Design review of a minibinder against a TIGR00725 family protein

The target was a TIGR00725 family protein with this sequence: MERKKIIAVIGGSETDTPNLALAEKVGELIAQQGAILITGGMSGVMEAASRGAKRANGLVIGVLPTGDKESANPYVDIPIVTEMSHARNFIIARTCDCAIAIDGKYGTLSEIAFCLMCGIPVVGLNTWNIDAPIIRAQTADEAVAIAFSKTK

The starting design was a 76-residue minibinder: SMSKAEIRREARKRVRILTRLITSVEKQRRRAARDGDAAEFERNDQADRRLRRIRRVFRRAARNGEFDFEAFIAIR

The two are predicted to dock like this:
């Protein structure tokens, strides 16, 4: 009676091309490993990871800040509307088995904080270098391997 | 269905995690100011403000054993 693992990808709605490529590869690898991808369902890192997961025929959940499921990026299979704005990231943190944080601004740091508050392991890839128990990775392959090792 | 005591205990743990993050962000903001790195300063300044708003909600829950969901949702 094994549930599929749920891996979160968190990161900013705006980022550069190298980080978008990393996010896409991370999403692809998550799906190839048979896990469900969960994100905030919006643009940037979230969309790139969703696109990568779909390329590998993965299932993608988007937990949206709005009440409009049509606001989800086009690669979300299951849009969950909340009207909780940034607070919806607490749902992502309570749902996932591990999170991979890619790049990001202050919003991403609050998402990292929610994961840490919920006891969720966080793997960092080109993200905040801060005094917190974030597990550092340098490649998409490394990040996903670490994430799966932390989910048991 | 958490008791008020359970809510206070969990809120206190979250305040400690947030305080550690805030301390680190303040250090990075000061370093950015010394280095004249305006973009890094702004990133850390915004993170500091956001984390402090979140911490305020948990500090109140740590005191009174009640989580203010409306205040939490309203954080920008």
């Amino acid at each position: 009676m094994e549930r599929k693992k749920i891996i979160a990808v968190i990161g900013g709605s705006e980022t550069d091309t190298p980080n978008l490529a990393l996010a896409e590869k991370v999403g692809e690898l998550i799906a190839q490993q048979g896990a469900i991808l969960i994100t905030g369902g919006m643009s940037g890192v979230m969309e790139a990871a969703s696109r990568g997961a779909k390329r590998a025929n993965g299932l993608v959940i988007g937990v949206l800040p709005t009440g409009d499921k049509e606001s989800a990026n086009p690669y979300v299979d299951i849009p969950i509307v909340t009207e909780m704005s940034h607070a919806r990231n607490f749902i992502i943190a309570r749902t996932c088995d591990c999170a991979i944080a890619i790049d990001g601004k202050y919003g991403t740091l609050s998402e990292i904080a929610f994961c840490l508050m919920c006891g969720i392991p966080v793997v960092g890839l080109n993200t905040w270098n801060i005094d917190a128990p974030i597990i550092r990775a340098q490649t998409a392959d490394e990040a996903v391997a670490i994430a799966f090792s932390k989910t048991k | 269905s958490m008791s008020k005591a359970e809510i206070r205990r969990e809120a206190r743990k979250r305040v400690r995690i947030l305080t550690r993050l805030i301390t680190s962000v303040e250090k990075q903001r000061r370093r950015a100011a010394r280095d004249g790195d305006a973009a890094e300063f702004e990133r850390n300044d915004q993170a500091d403000r956001r984390l402090r708003r979140i911490r305020r909600v948990f500090r109140r829950a740590a005191r009174n054993g009640e989580f203010d969901f409306e205040a939490f949702i309203a954080i920008r």

All structures and binding effects described here are model predictions, and experiments might show something different.

The first variant made the swaps R14W, R43N, Q46R and F72M in the starting design and was predicted to be strongly deleterious. The binder settled in a different pose. On its first helix, Arg14 had rested on target Met117, whereas Trp14 lay against target Leu109, Ala113 and Leu116. Asn43 and Arg46 lost the old contacts with target Trp128 and Tyr106, and Met72 traded target Ala87 and Phe90 for Ser110. The bulky indole may have driven the shift.

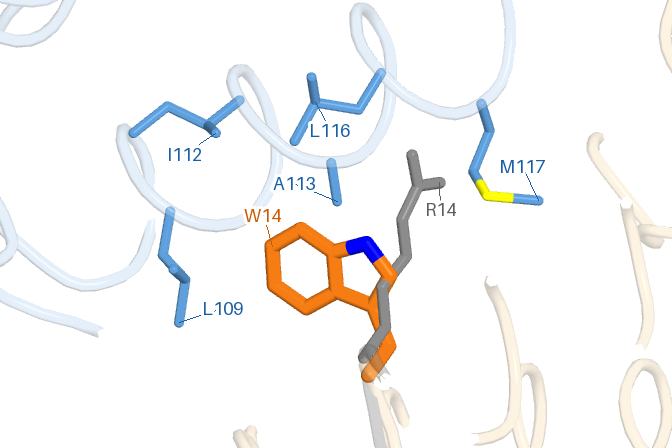
R14W near target Leu109, Ala113 and Leu116, with the old binder laid onto the new pose, the old side chain gray, the new one orange and target residues blue. Throughout, dashed lines are the polar contacts of just the one model drawn; a bond that most other predictions lack is treated as absent in the text.

Combining R50F, F58Y, F72Q and I75Y was also predicted to be highly deleterious, and no reliable pose emerged. Phe72, on the binder's third helix, had sat against target Ala87, Phe90 and Phe114. A polar glutamine probably suited that hydrophobic patch poorly, though the other swaps could have contributed.

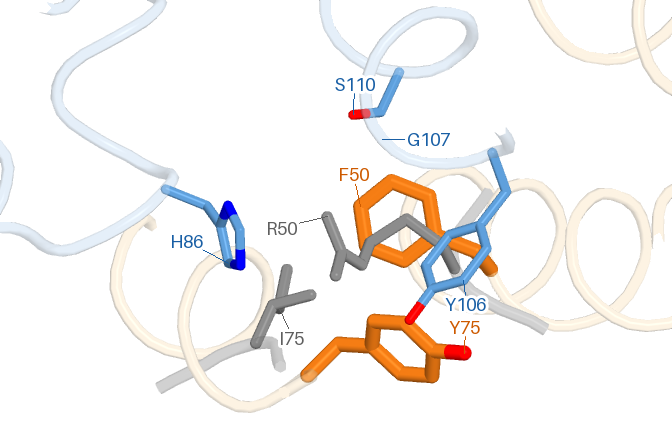
R50F and I75Y beside target His86, Tyr106 and Ser110.

For R14E, L18V, R43K and F58L, the prediction was strongly deleterious. The binder could not be placed with confidence. Its Arg14, Leu18 and Phe58 had all touched target Met117, so shortening all three may have removed the enclosure around that methionine.

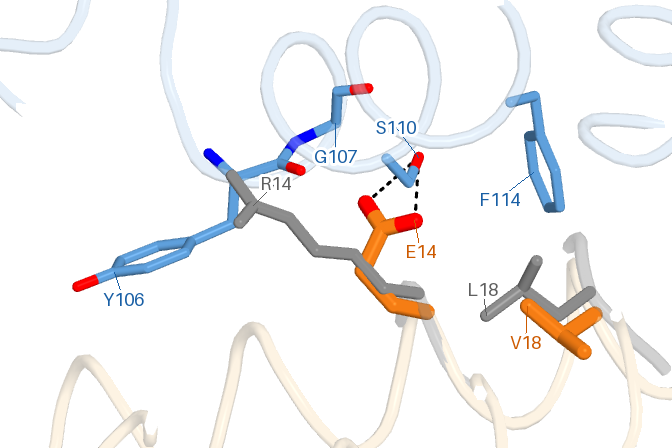
R14E and L18V with target Tyr106, Ser110 and Phe114, the old binder laid onto the new pose.

A variant carrying R14Q, R43K, Q46N and F72L had a large deleterious effect in the prediction. Its pose was uncertain, leaving only the old contacts as a guide. The replaced residues had touched target Met117, Trp128, Tyr106 and the Phe90 patch respectively, and smaller side chains plausibly loosened all three helices at once.

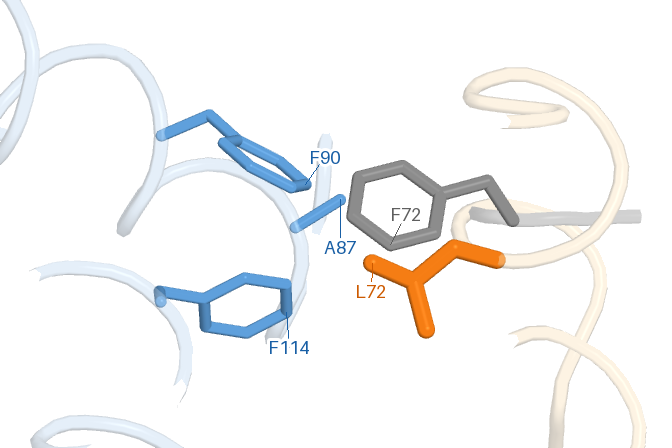
F72L beside target Ala87, Phe90 and Phe114.

The swaps R43N, Q46R, F69M and F72M were predicted to be beneficial, and this variant became the parent sequence. On the second helix, Asn43 kept the contact with target Trp128, added Lys105 and hydrogen bonded to the Tyr106 backbone. Arg46 hydrogen bonded to target Tyr106, where glutamine had only packed. On the third helix, Met69 stayed on target Met84 and Met72 on target Phe90 and Phe114, preserving hydrophobic contact with more flexible side chains. The first variant had shared three of these swaps, so its poor result pointed to Trp14, the absence of Met69, or both.

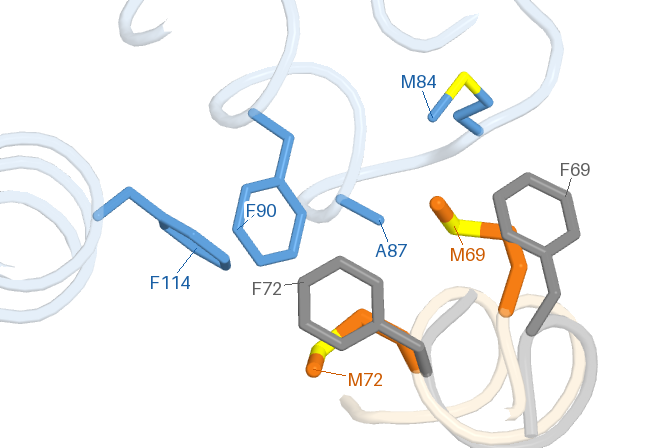
F72M and F69M with target Met84, Ala87, Phe90 and Phe114.

Against the new parent sequence, N43R with F58Y was predicted to be deleterious. Arg43 still lay on target Lys105 and Trp128 but bonded to the backbone of Gly104 instead of Tyr106. Tyr58 kept the phenylalanine's partners, target Phe90 and Met117, while binder Ile54 left target Phe114. Either the altered hydrogen bond or a hydroxyl in a hydrophobic spot could have been responsible.

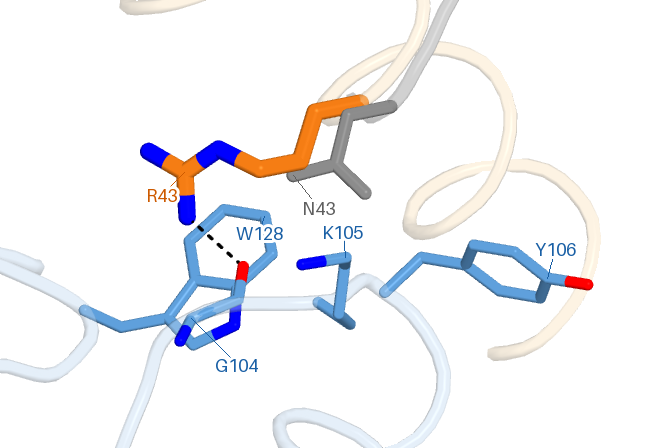
N43R among target Gly104, Lys105, Tyr106 and Trp128.

Together, R20W, N44F, M69I and R76H were predicted to be severely deleterious. Trp20, on the first helix, kept a hydrogen bond to the backbone of target Asp131 and reached Ala132 and Pro133, but could not replace the arginine's salt bridge. Phe44 added target Leu109 while its neighbor Asn43 lost the bond to target Tyr106. Ile69 only grazed target Met84, and His76 let go of target Ser85. The extra aromatic packing apparently did not repay these losses.

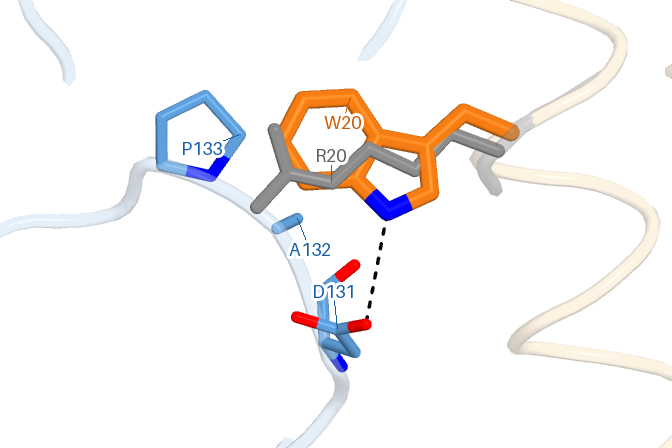
R20W beside target Asp131, Ala132 and Pro133.

The pair N44I and R46F came out as deleterious in the prediction. Position 44 moved from target Trp128 to Tyr106, and Phe46 found no stable partner where arginine had hydrogen bonded to that tyrosine. Binder Glu40 picked up a bond to it, but Asn43 lost its hold on target Lys105, Tyr106 and Trp128. This stretch of the second helix seemed better served by polar side chains.

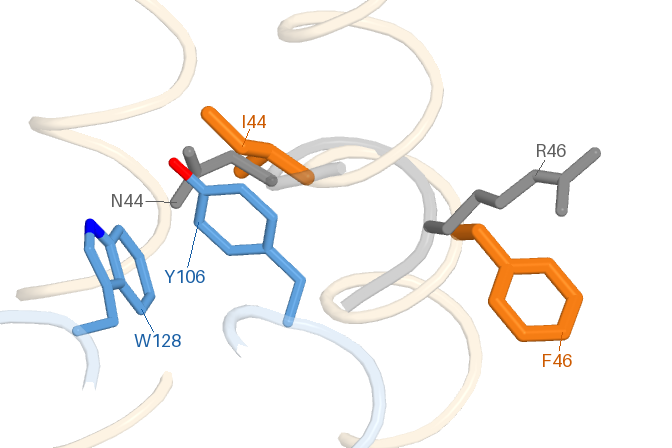
N44I and R46F with target Tyr106 and Trp128.

With A47S, F58L, F67S and I73H, the predicted effect was strongly deleterious, and the pose was unresolved. Binder Ala47 had nestled against target Tyr106 and Trp128, Phe58 against Phe90 and Met117, and Ile73 against Met84. Each swap added polarity or removed hydrophobic bulk, which likely undermined this packing.

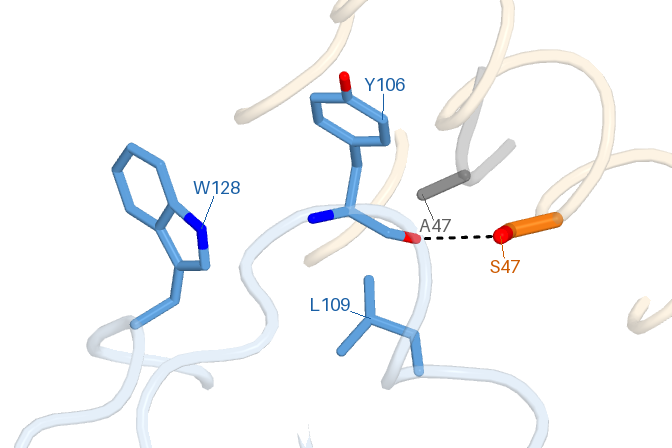
A47S near target Tyr106, Leu109 and Trp128.

Introducing I17W, N43M, A47W and F58Y was predicted to be highly deleterious. No dependable pose was found. Tryptophan may have been too large both at position 17, which faced target Leu116 and Met117, and in the space Ala47 had occupied. Methionine also lacked the hydrogen-bonding amide of Asn43.

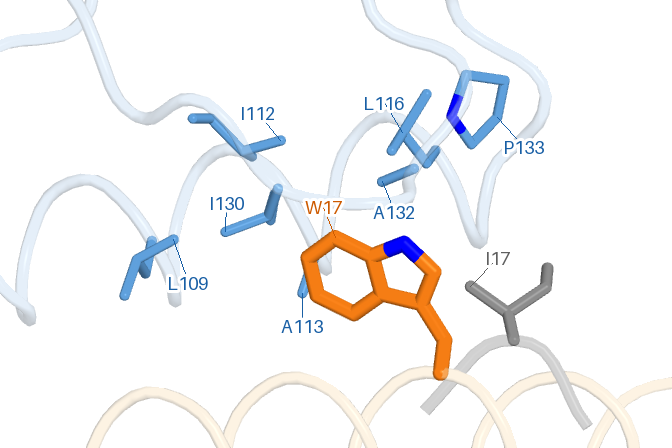
I17W with target Leu109, Ala113, Leu116 and Ile130.

The variant with R50Q, L51F, I54S and F58Y, all on the second helix, was predicted to be deleterious. Gln50 replaced the arginine's packing with hydrogen bonds to target His86 and Ser110, and Phe51 extended from target Leu109 to Ser110 and Ala113. However, Ser54 no longer reached target Phe114, Tyr58 lost target Phe90, and Met69 left target Met84. Uncovering those hydrophobic residues probably outweighed the gains.

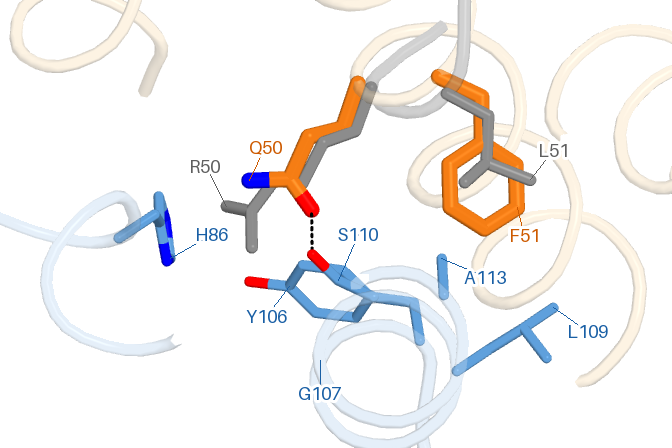
R50Q and L51F beside target His86, Leu109, Ser110 and Ala113.

A strongly deleterious prediction followed from R14Y, I17W, S24F and R50Q. The binder's placement was uncertain. Its small Ser24 had sat close enough to hydrogen bond to the backbone of target Asp131, and three new aromatic rings on that face of the first helix may have prevented such a close approach.

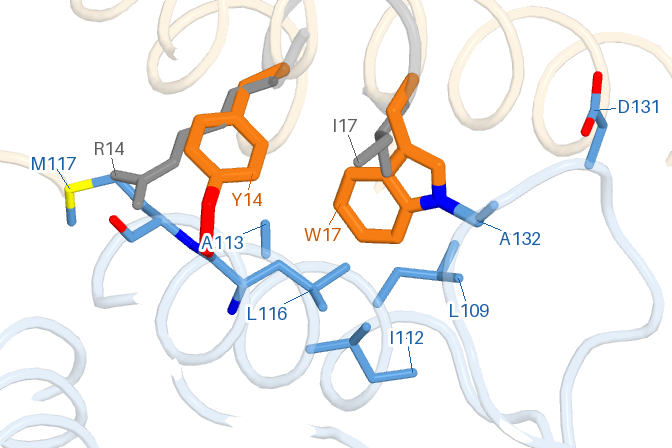
I17W and R14Y near target Leu116, Met117 and Asp131, the old binder laid onto the new pose.

The set R14W, I17W, Q28Y and N44Y was predicted to be severely deleterious. Trp14 spread over target Phe90, Phe114 and Met117, Trp17 kept the isoleucine's partners, and Tyr28 and Tyr44 hydrogen bonded to target Asp131 and the Asn129 backbone respectively. Meanwhile binder Leu18 came off target Met117, and Arg20 lost its packing and backbone hydrogen bond with target Asp131. The large rings seemed to win their contacts by displacing more useful ones.

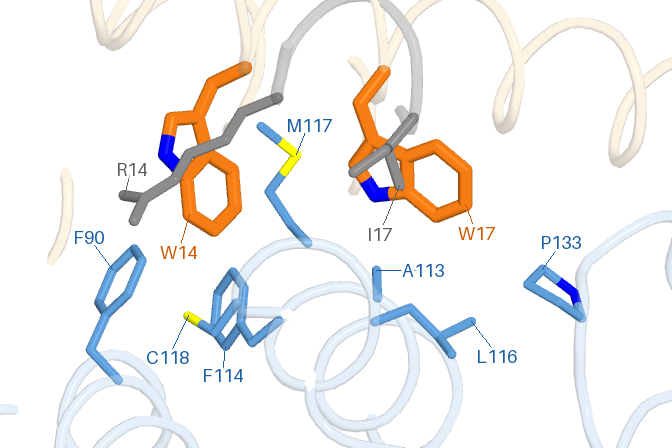
R14W and I17W with target Phe90, Phe114, Leu116 and Met117.

E6Q and R34K, both on the first helix, were predicted to be beneficial and were carried into the parent sequence. Neither position had a lasting contact with the target before or after. Binder Asn43 gained packing against target Tyr106, but the contacts offered no direct explanation for the improvement.

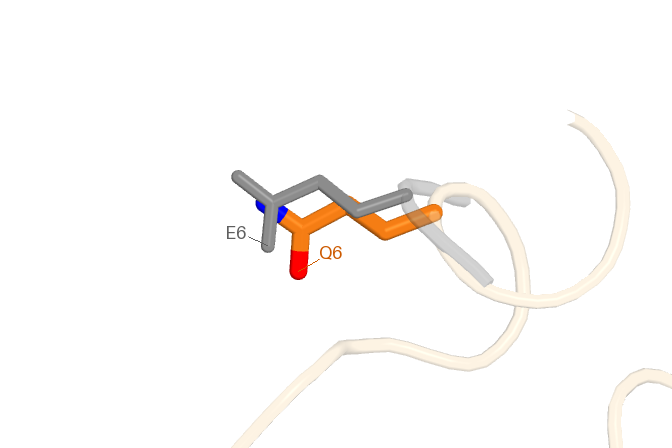
E6Q, with no target residue near enough to be drawn.

Swapping in L21I, S24E, N43D and N44Y was predicted to be strongly deleterious. Ile21 and Tyr44 retained their contacts with target Ala113 and Trp128. Glu24, however, put a negative charge next to target Asp131, and binder Arg20 lost all its interactions with that aspartate. Asp43 only brushed target Tyr106, where asparagine had bonded to the Gly104 and Tyr106 backbones. Charge repulsion and the loss of the amide's hydrogen bond donor were both plausible causes.

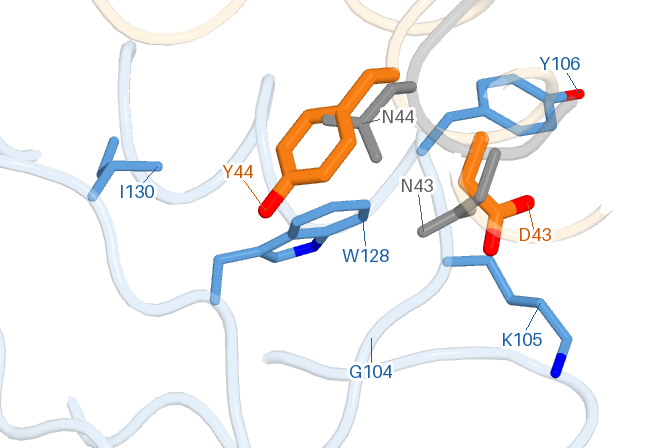
N43D and N44Y beside target Gly104, Tyr106 and Trp128.

The prediction for R8K, R14F, Q28K and N44S was highly deleterious. Position 8 stayed clear of the target. Phe14 kept target Met117 and added Ala113, while Lys28 met target Trp128 as Ser44 withdrew from it. Binder Arg76 lost its bond to target Ser85. These modest changes did not readily explain so large an effect, especially as replacing Arg14 removed a like charge near target Arg94.

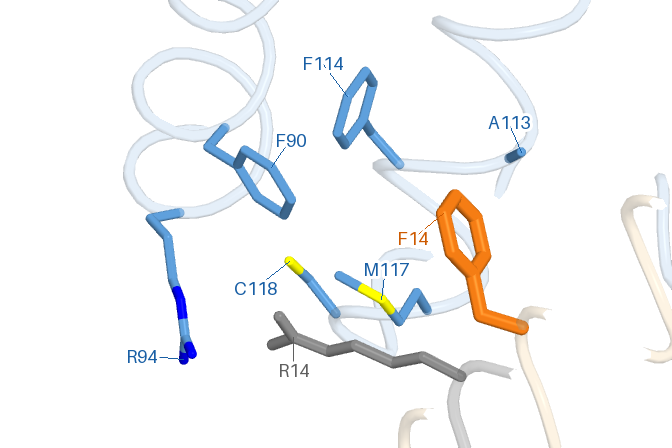
R14F among target Phe90, Arg94, Ala113 and Met117.

L21V, A47Y, I73V and R76T were together predicted to be strongly deleterious, with no trustworthy pose. Tyrosine at position 47 may have collided with target Tyr106 and Trp128, while the shorter valines may have fallen short of target Ala113 and Met84.

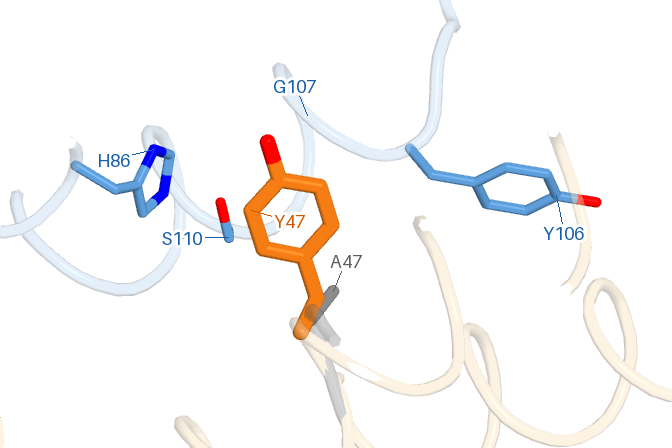
A47Y with target His86, Tyr106 and Ser110, the old binder laid onto the new pose.

The swaps E10Q, R30A, I75V and R76P were predicted to be beneficial and were kept. Gln10 and Ala30 made no persistent target contact, Val75 only skimmed target His86, and Pro76 gave up the hydrogen bond to target Ser85. Binder Arg14 gained a hydrogen bond to the backbone of target Met117. Neutralizing Glu10, one helical turn away, may have freed the arginine, although no variant tested this alone.

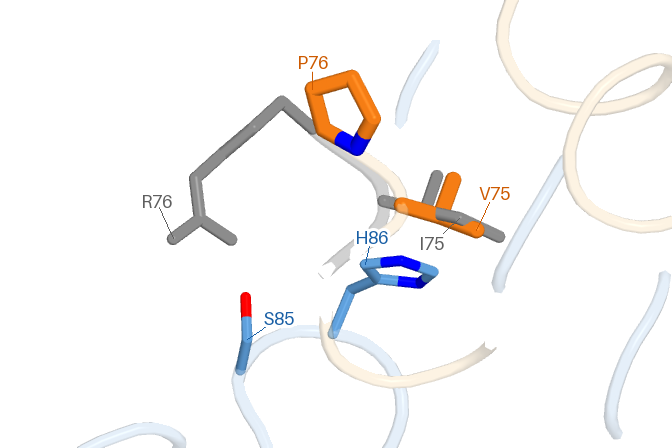
I75V and R76P beside target Ser85 and His86.

This last variant was the best overall. Its accumulated swaps, E6Q, E10Q, R30A, R34K, R43N, Q46R, F69M, F72M, I75V and R76P, were predicted to be strongly beneficial relative to the start, and its interface was modelled with confidence.

The final sequence was: SMSKAQIRRQARKRVRILTRLITSVEKQRARAAKDGDAAEFENNDRADRRLRRIRRVFRRAARNGEFDMEAMIAVP

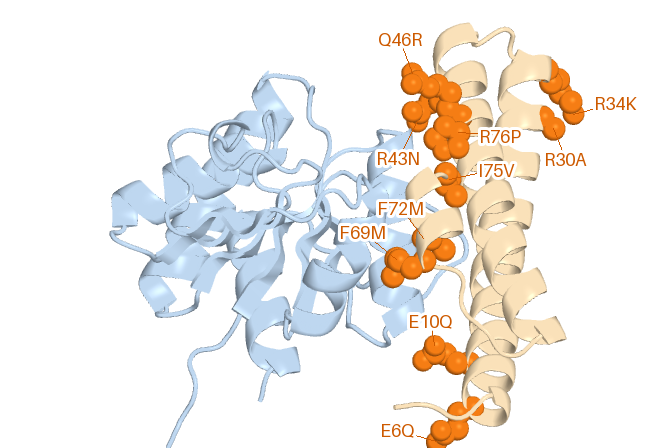
The whole final complex, with the target pale blue, the binder pale orange and side chains that differ from the start as orange spheres.

The predictions favored a binder that covered the target's hydrophobic surface with moderately sized side chains and made hydrogen bonds around it. Because swaps always came in groups, the preferences of single positions remained inferences. Binder Ile17, Leu18, Leu21, Leu51 and Ile54 supplied aliphatic packing along the target helix from Leu109 to Met117, and Phe58 bridged target Phe90 and Met117. Hydrophobic Met69, Met72 and Ile73 covered target Met84 and the Phe90 and Phe114 patch.

Among polar contacts, the predictions favored Arg14 at target Met117, since every variant replacing it fared much worse despite the nearby target Arg94. They also favored a positive Arg20 and a small Ser24 at target Asp131, and Asn43, Asn44 and Arg46 around target Tyr106 and Trp128, with a small Ala47 beside them. They disfavored combinations that put aromatic rings on the first helix's contact face or at positions 44 and 47, an acid next to target Asp131, or polar or shortened residues at the hydrophobic positions. Swaps at or beyond the interface's edge, which left these anchors in place, were predicted to help.